Biochemist: The target is an acid phosphatase from Xanthomonadales, possibly just one domain: MNISPLRLKSALLGLTLLVSAAAHADDTPRYLDDAKLHELQTIIAPPSVPGSPEDRADRAVTDRAYAAARGKDEAALAKKEEEFDAFAFARVLGPGFDASKLPHTAALFTEVQKETAKAVKEAKNHWQRDRPCPLDSCHKDPEGDEKNLKKKSYGYPSGHSTRATVFAVLLGKLMPQRTDALAGYARDVGWRRVVRGVHTPQDIFAGRVFGQALAAAFLANPALQKDMEAAEAELTAAGLTAPMGEAKAAMVQ

The starting binder is this nanobody: QVKLEESGGGLVQAGGSLRLSCAASGRTSGLYISGWFRQTPGKERELVAAISKSGSFIHYADSVKGRFTISRDNAKSTVYLQMNSLKPEDTAVYYCAAKELFSVETYWGPGTQVTVSS

This is the structural model for those sequences.
């Protein structure tokens, strides 16, 4: 992707024009560049000192939630949510919120998800907080729920909590009549990471704070604002920005 | 308050063309014309074409794709619907709609009749 092969001359100069943007493997961010993401990673407080009373209390919540949920429906849902994107919010927005029918909205949230994941990865590497290990679950059976045993990642802030928060804020802007339901679902997604045994409450709350900060930065970005305008028009054409019967949306479950 | 005025309707032979205009006046700060709808007697209004505030997103109902073109002139606060290859089933009252960005409320014009004779 470099300039050298094109520069030849160059006069030319119709430069980034040729690539038509958004091509292929160019990972250039559309909204928040690396400097902005780096700037934001310290907006959350440092996690509790390892082994402190606060750290132990935080991890004990995960120990209890994990143990209490084993074999129950909440644990099964928490496992299924390992694969999580913005269209998981169809659970509270209804079946019309479907990526195959909403390509502009899907493209927006795909890019937001990519940039959020990068921000979370950098913040995790900055804070380096170990994940909880309830009932020795992080060292058990490779066929179990511990697929992260080969590729350790840090827990603070939670990626699911951060992404769910960013999505809920942006979706709440697009569909303001759904703001409370979106926020509630994002909170539940975060809690289910505690139930899953892979995060503590501190990880989840930090993810909420970080997600709110990221969402604010996204909304201040002019390219994001334009893509949000297109997504709103698409959602309006699909009938998703008008008041919807709460009963129909709930019955989709 | 905002006023929306549709114009350009009328009677046309099947296969003909019409160009509708919707102009917004009055309190337009924060409002944009978001598209065109149509309604036949006894039926619900249906979307014909939607356009984003910048014009970067356009959507057409399947029944009009390839025949109708929506466009906007934001300097004039006006949106157009070019209707080509008109069919008798396109006969309806055509309404433009406006909204504030990120709002659920829709403002409607009074409508303009389009009649397509066979």
């Amino acid at each position: 992707m470099n300039i050298s092969p094109l520069r030849l001359k160059s006069a030319l100069l119709g430069l980034t024009l040729l690539v038509s943007a958004a091509a292929h493997a160019d990972d250039t961010p559309r909204y928040l560049d690396d400097a902005k993401l780096h700037e934001l990673q310290t907006i959350i407080a440092p996690p509790s000192v390892p082994g402190s009373p606060e750290d132990r209390a935080d991890r004990a919540v995960t120990d209890r939630a994990y143990a209490a949920a084993r074999g129950k429906d909440e644990a099964a849902l928490a496992k299924k949510e390992e694969e999580f994107d913005a269209f998981a919010f169809a659970r509270v927005l209804g079946p019309g919120f479907d990526a195959s029918k909403l390509p502009h909205t899907a493209a927006l949230f795909t890019e937001v998800q990519k940039e959020t994941a990068k921000a979370v990865k950098e913040a995790k590497n900055h804070w380096q907080r170990d994940r909880p290990c309830p009932l020795d679950s992080c060292h058990k059976d490779p066929e179990g729920d511990e697929k992260n045993l080969k590729k350790k990642s840090y827990g603070y802030p939670s990626g699911h909590s951060t992404r769910a928060t960013v999505f809920a804020v942006l979706l709440g802007k697009l569909m303001p009549q759904r703001t409370d339901a979106l926020a509630g679902y994002a909170r539940d997604v975060g809690w289910r990471r505690v139930v899953r045994g892979v995060h503590t409450p501190q990880d989840i709350f930090a993810g909420r704070v970080f997600g709110q900060a990221l969402a604010a930065a996204f909304l201040a970005n002019p390219a994001l604002q334009k893509d949000m305008e297109a997504a709103e028009a698409e959602l309006t054409a699909a009938g998703l920005t008008a008041p919807m019967g709460e009963a129909k949306a709930a019955m989709v479950q | 308050q905002v006023k929306l005025e549709e114009s350009g309707g009328g009677l046309v032979q099947a296969g003909g063309s019409l160009r509708l205009s919707c102009a917004a006046s009055g309190r337009t700060s924060g409002l944009y014309i978001s598209g065109w709808f149509r309604q036949t007697p006894g039926k619900e209004r249906e979307l014909v074409a939607a356009i984003s505030k910048s014009g970067s997103f356009i959507h057409y109902a399947d029944s009009v794709k390839g025949r109708f073109t929506i466009s906007r002139d934001n300097a004039k606060s006006t949106v157009y619907l070019q209707m080509n290859s008109l069919k008798p089933e396109d006969t309806a009252v055509y309404y433009c709609a406006a909204k504030e960005l990120f709002s659920v409320e829709t403002y409607w014009g009074p409508g303009t009749q389009v009649t397509v004779s066979s």

How does it sit?

Structural biologist: All structures and binding effects here are computed, not measured. Numbering runs sequentially along each chain. The nanobody lies mainly against the target's helical stretch from M228 to A237. Its CDR2 residue F57 rests on target H104, A230, A233 and E234, while F102 in CDR3 meets K173, L174, M228 and E232. Target E232 also forms a salt bridge with binder K99 and hydrogen bonds with Y32 and the F102 backbone.

Biochemist: What happens with K53Y and S54D in CDR2?

Structural biologist: The variant ranks far lower, with no reliable pose. K53 lay against target E229, and S54 grazed it. Removing a positive charge and adding a negative one beside that glutamate may be unfavorable.

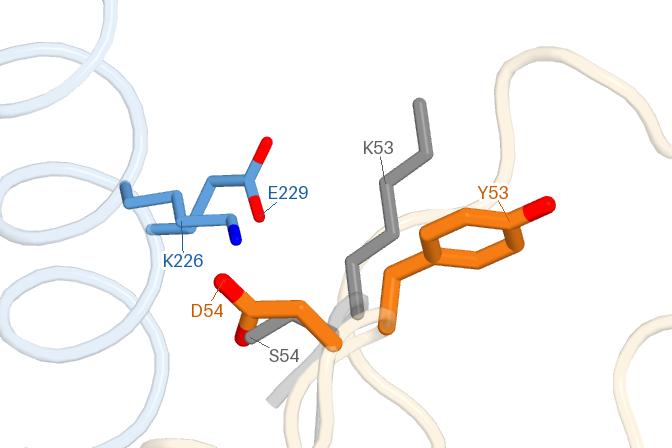
S54D and K53Y, overlaid on the earlier pose near K226 and E229, with old side chains gray, new ones orange and target residues blue. These views use one predicted model apiece and draw its polar contacts as dashes; the text counts only contacts that most of the models share.

Biochemist: And K53Y with F102Y?

Structural biologist: Predicted binding is much worse. Tyrosine adds a hydroxyl to the ring that met target L174 and M228, and K53's charge leaves E229. The placement becomes uncertain, so neither change can be singled out.

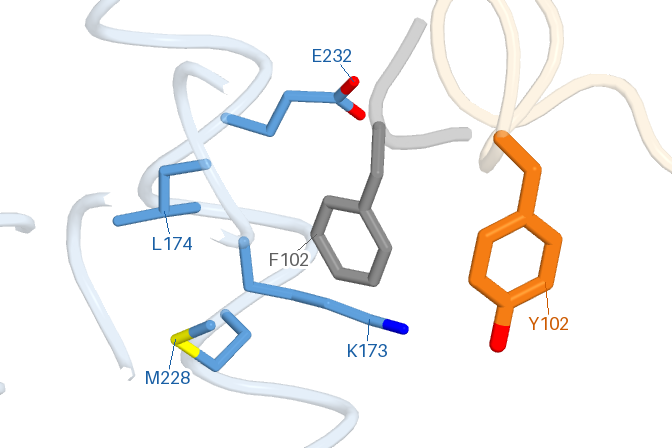
F102Y, overlaid on the earlier pose near K173, L174, M228 and E232.

Biochemist: What about S52R and S54N?

Structural biologist: The modelled interaction gets much weaker. Both serines skimmed target E229, with S52 also near A230 and A233. Larger side chains might crowd the helix, though no dependable pose shows this.

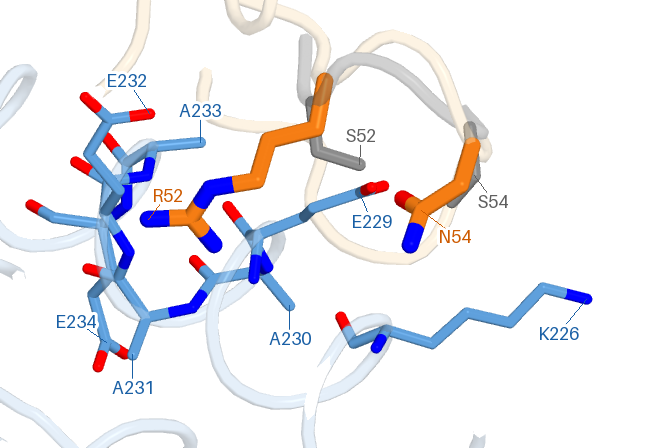
S52R and S54N, overlaid on the earlier pose near E229, A230 and A233.

Biochemist: Suppose CDR2 takes S52A and F57L?

Structural biologist: That ranks far lower, without a settled pose. Alanine drops the hydroxyl near target E229, and leucine probably covers less of the surface around H104, A230 and A233 than a flat ring does.

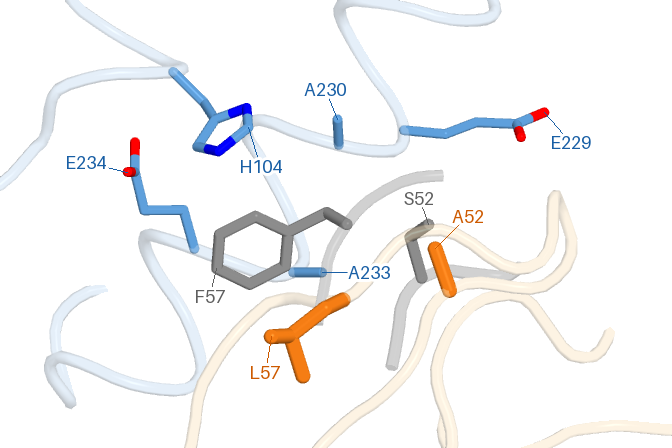
F57L and S52A, overlaid on the earlier pose near H104, E229, A230 and A233.

Biochemist: How do H59Y and K99R fare?

Structural biologist: They are predicted to bind worse, and the pose is uncertain. H59 leaned on target A237, and K99 paired with E232. Arginine keeps the charge, but both replacements are bulkier and may fit less well.

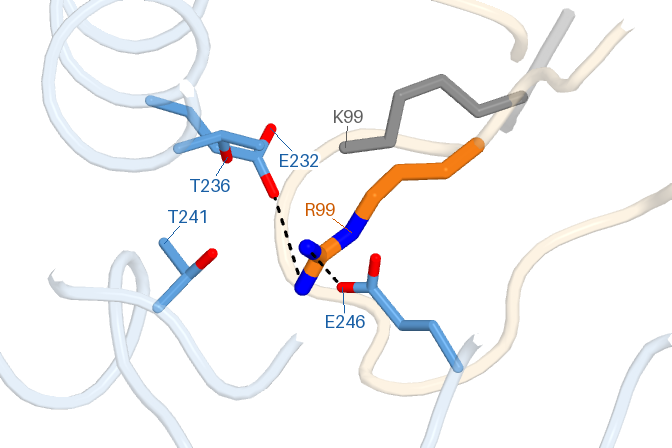
K99R, with target E232, T236, T241 and E246.

Biochemist: What about F57L with L101T in CDR3?

Structural biologist: The pair is predicted to be very harmful, leaving no convincing placement. The ring at 57 goes again, and a short polar threonine replaces the leucine lying along target E229. Both plausibly reduce buried surface.

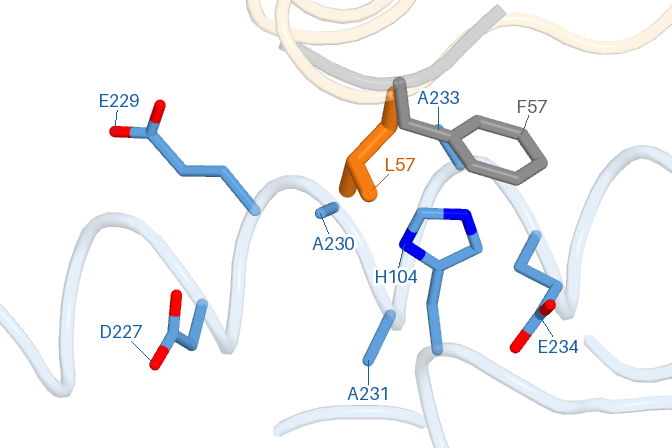
F57L, overlaid on the earlier pose near H104, A230, A233 and E234.

Biochemist: And Y32K in CDR1 with E105L in CDR3?

Structural biologist: This variant ranks far higher and becomes the parent sequence. Y32's hydrogen bond to target E232 goes, and K32 only brushes E229. Position 105 has no lasting contact either way. Binder I33 now settles against E232 and A233, and S52 against E229, while K53 and F102 lose their packing on E229 and E232, respectively. Both changes make the binder more positive, which may suit this acidic helix, but their contributions cannot be separated.

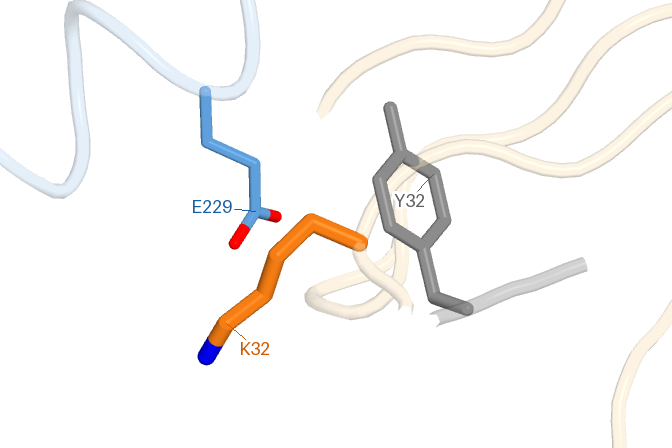
Y32K beside target E229, with the old binder overlaid on the new pose.

Biochemist: From that parent, what do F57S and L101V do?

Structural biologist: They greatly weaken the modelled interaction, and no clear pose emerges. F57 spanned target H104, A230, A233, E234 and A237, while L101 lay along E229 and E232. Shrinking both probably leaves gaps.

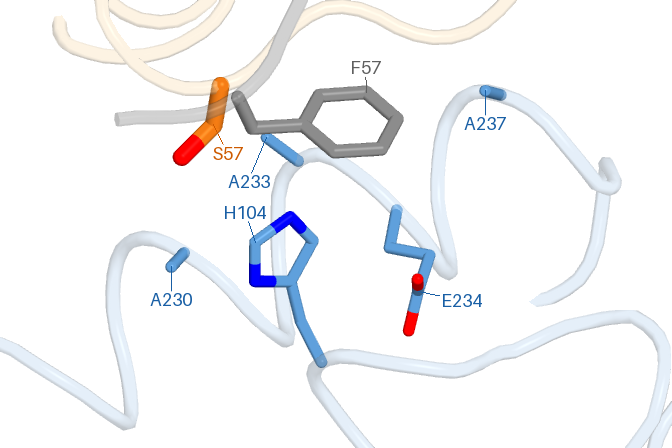
F57S, with target H104, A230, A233, E234 and A237.

Biochemist: What about E100D and F102W?

Structural biologist: Predicted binding is far worse, with the placement unresolved. E100 hardly reached target E232, whereas F102 nestled against K173, L174 and M228. Tryptophan may be too large there, although the shorter aspartate could also disturb the loop.

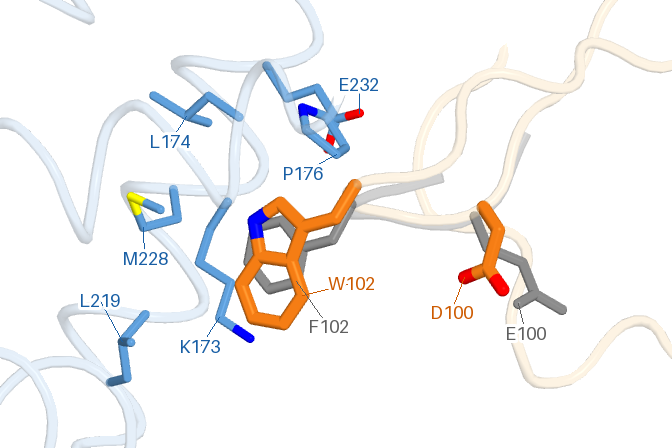
F102W and E100D, with target K173, L174, M228 and E232.

Biochemist: And S56K with S103N?

Structural biologist: The variant ranks much lower and lacks a reliable pose. S56 skimmed target H104, E229 and A230, and S103 skimmed P176 and E232. These light contacts don't explain the drop, but evidently extra positive charge is no guarantee.

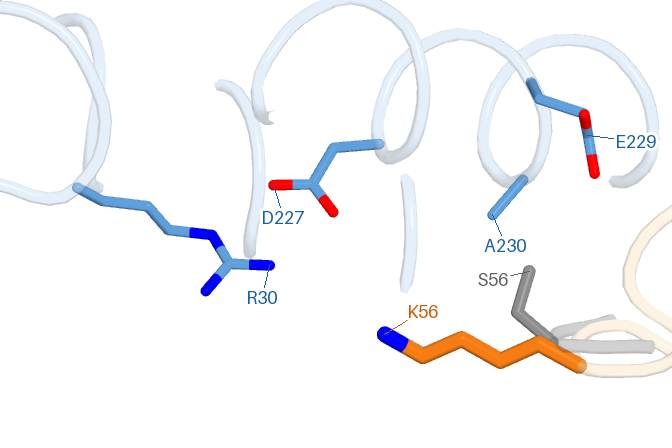
S56K, overlaid on the earlier pose near D227, E229 and A230.

Biochemist: How about S52D and F102L?

Structural biologist: Together they are predicted to be very harmful. Aspartate puts a negative charge where S52 met target E229, and leucine removes the ring against L174 and M228. With the pose uncertain, either could be responsible.

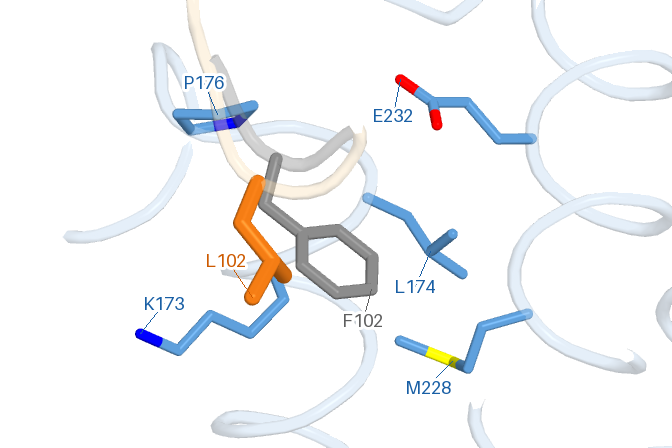
F102L, with target K173, L174, M228 and E232.

Biochemist: What do K53Y and F102Y do in the present parent sequence?

Structural biologist: Here they rank higher, and both are carried forward. Y102 retains the contacts with target K173, L174 and M228, and the backbone hydrogen bond to E232. K53 had a backbone hydrogen bond to E229, which Y53 only grazes in this model. The contacts don't explain the gain. The same pair ranked far lower before Y32K and E105L, so its effect appears to depend on the surrounding sequence.

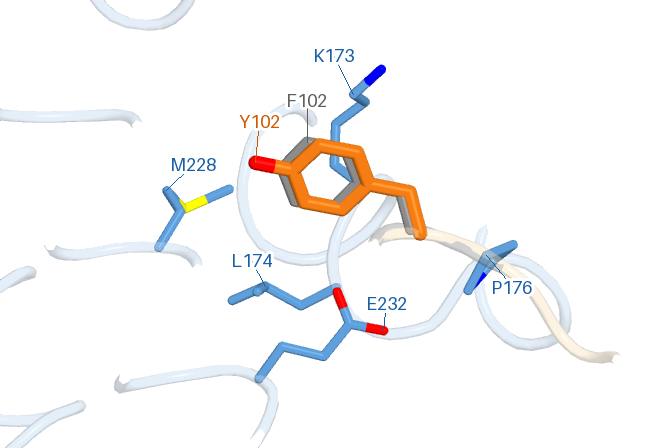
F102Y, with target K173, L174, P176, M228 and E232.

Biochemist: And S103R with T106V in CDR3?

Structural biologist: The modelled interaction gets stronger, making this the parent sequence. Like the serine, R103 just brushes target P176 and E232, while V106 loses threonine's faint contact with P243 and M244. Longer-range attraction to the glutamates might help, but no new contact accounts for it.

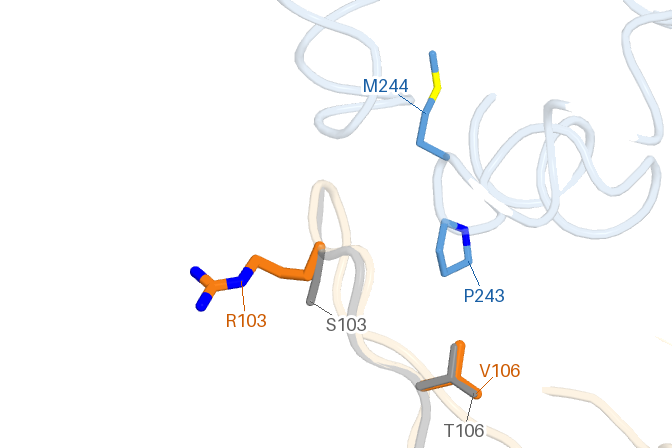
S103R and T106V, with target P243 and M244.

Biochemist: What happens with K32Q and R103Y?

Structural biologist: That ranks far lower, with no trustworthy pose. K32 lay near target E229, and R103 near P176 and E232, each touching only lightly. Losing both positive charges fits an electrostatic explanation without proving it.

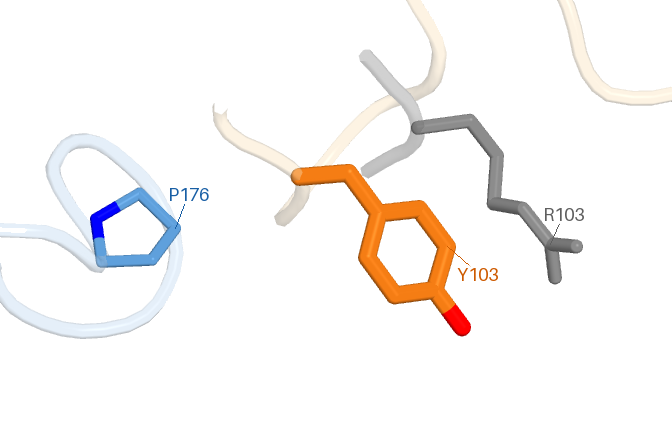
R103Y, with target P176.

Biochemist: And L101I with Y102F?

Structural biologist: Predicted binding is much worse, and the nanobody shifts. I101 still lies along target E229 and E232. F102 keeps K173, M228 and the backbone bond to E232, but loses L174. Binder K32 gains packing on E229, as do F37 and W108 on M244, while S52's packing and S54's hydrogen bonds to E229 disappear. Loosening CDR2's hold may outweigh those gains.

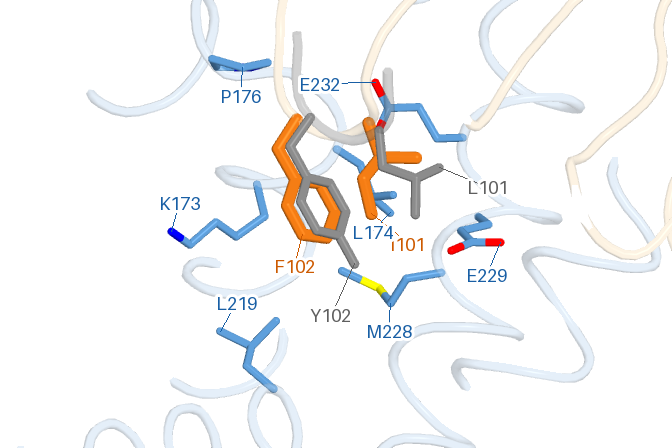
Y102F and L101I, with target K173, L174, M228, E229 and E232.

Biochemist: What about S52R with Y102F?

Structural biologist: The modelled interaction weakens sharply, and the placement is uncertain. Arginine may crowd target E229 where serine fitted, and position 102 loses its hydroxyl near K173 and L174. Both variants restoring phenylalanine rank far lower, but each carries another change.

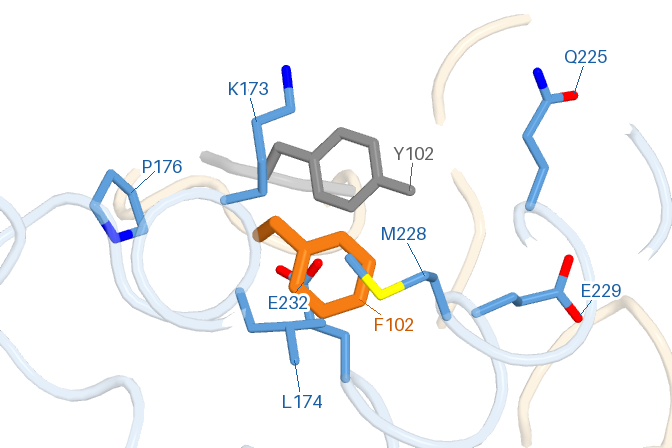
Y102F, overlaid on the earlier pose near K173, L174, M228 and E232.

Biochemist: Which design comes out best overall?

Structural biologist: The one carrying Y32K, K53Y, F102Y, S103R, E105L and T106V. It ranks far above the start, with a confidently predicted interface. Its sequence is: QVKLEESGGGLVQAGGSLRLSCAASGRTSGLKISGWFRQTPGKERELVAAISYSGSFIHYADSVKGRFTISRDNAKSTVYLQMNSLKPEDTAVYYCAAKELYRVLVYWGPGTQVTVSS

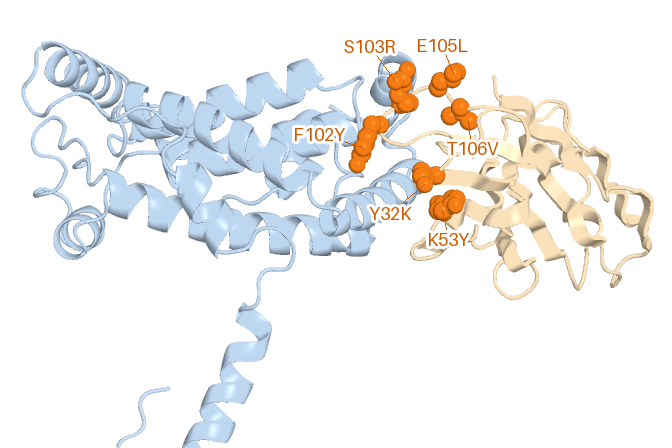
The final complex, with the target pale blue, the binder pale orange and side chains that differ from the start as orange spheres.

Biochemist: So what does this target want from a binder?

Structural biologist: The predictions favor close packing along its helix, with polar partners for the glutamates. Binder K99 supplies a salt bridge to target E232, and the backbone at 102 a hydrogen bond. Target E229 takes hydrogen bonds from S54 and, in the final model, the Y53 backbone, with small S52 alongside. Phenylalanine at 57 covers the patch around target H104, A230 and A233, while an aromatic at 102, here tyrosine, meets K173, L174 and M228. Binder I33 and L101 add aliphatic packing, L47 and H59 rest on target A237, and V104 on P243.

The predictions also favor positive residues at binder positions 32 and 103, and no acid at 105. They argue against acidic or bulky replacements at 52 and 54, shrinking F57, replacing L101, and tryptophan or leucine at 102. Since changes always came in pairs, each single-position preference remains an inference.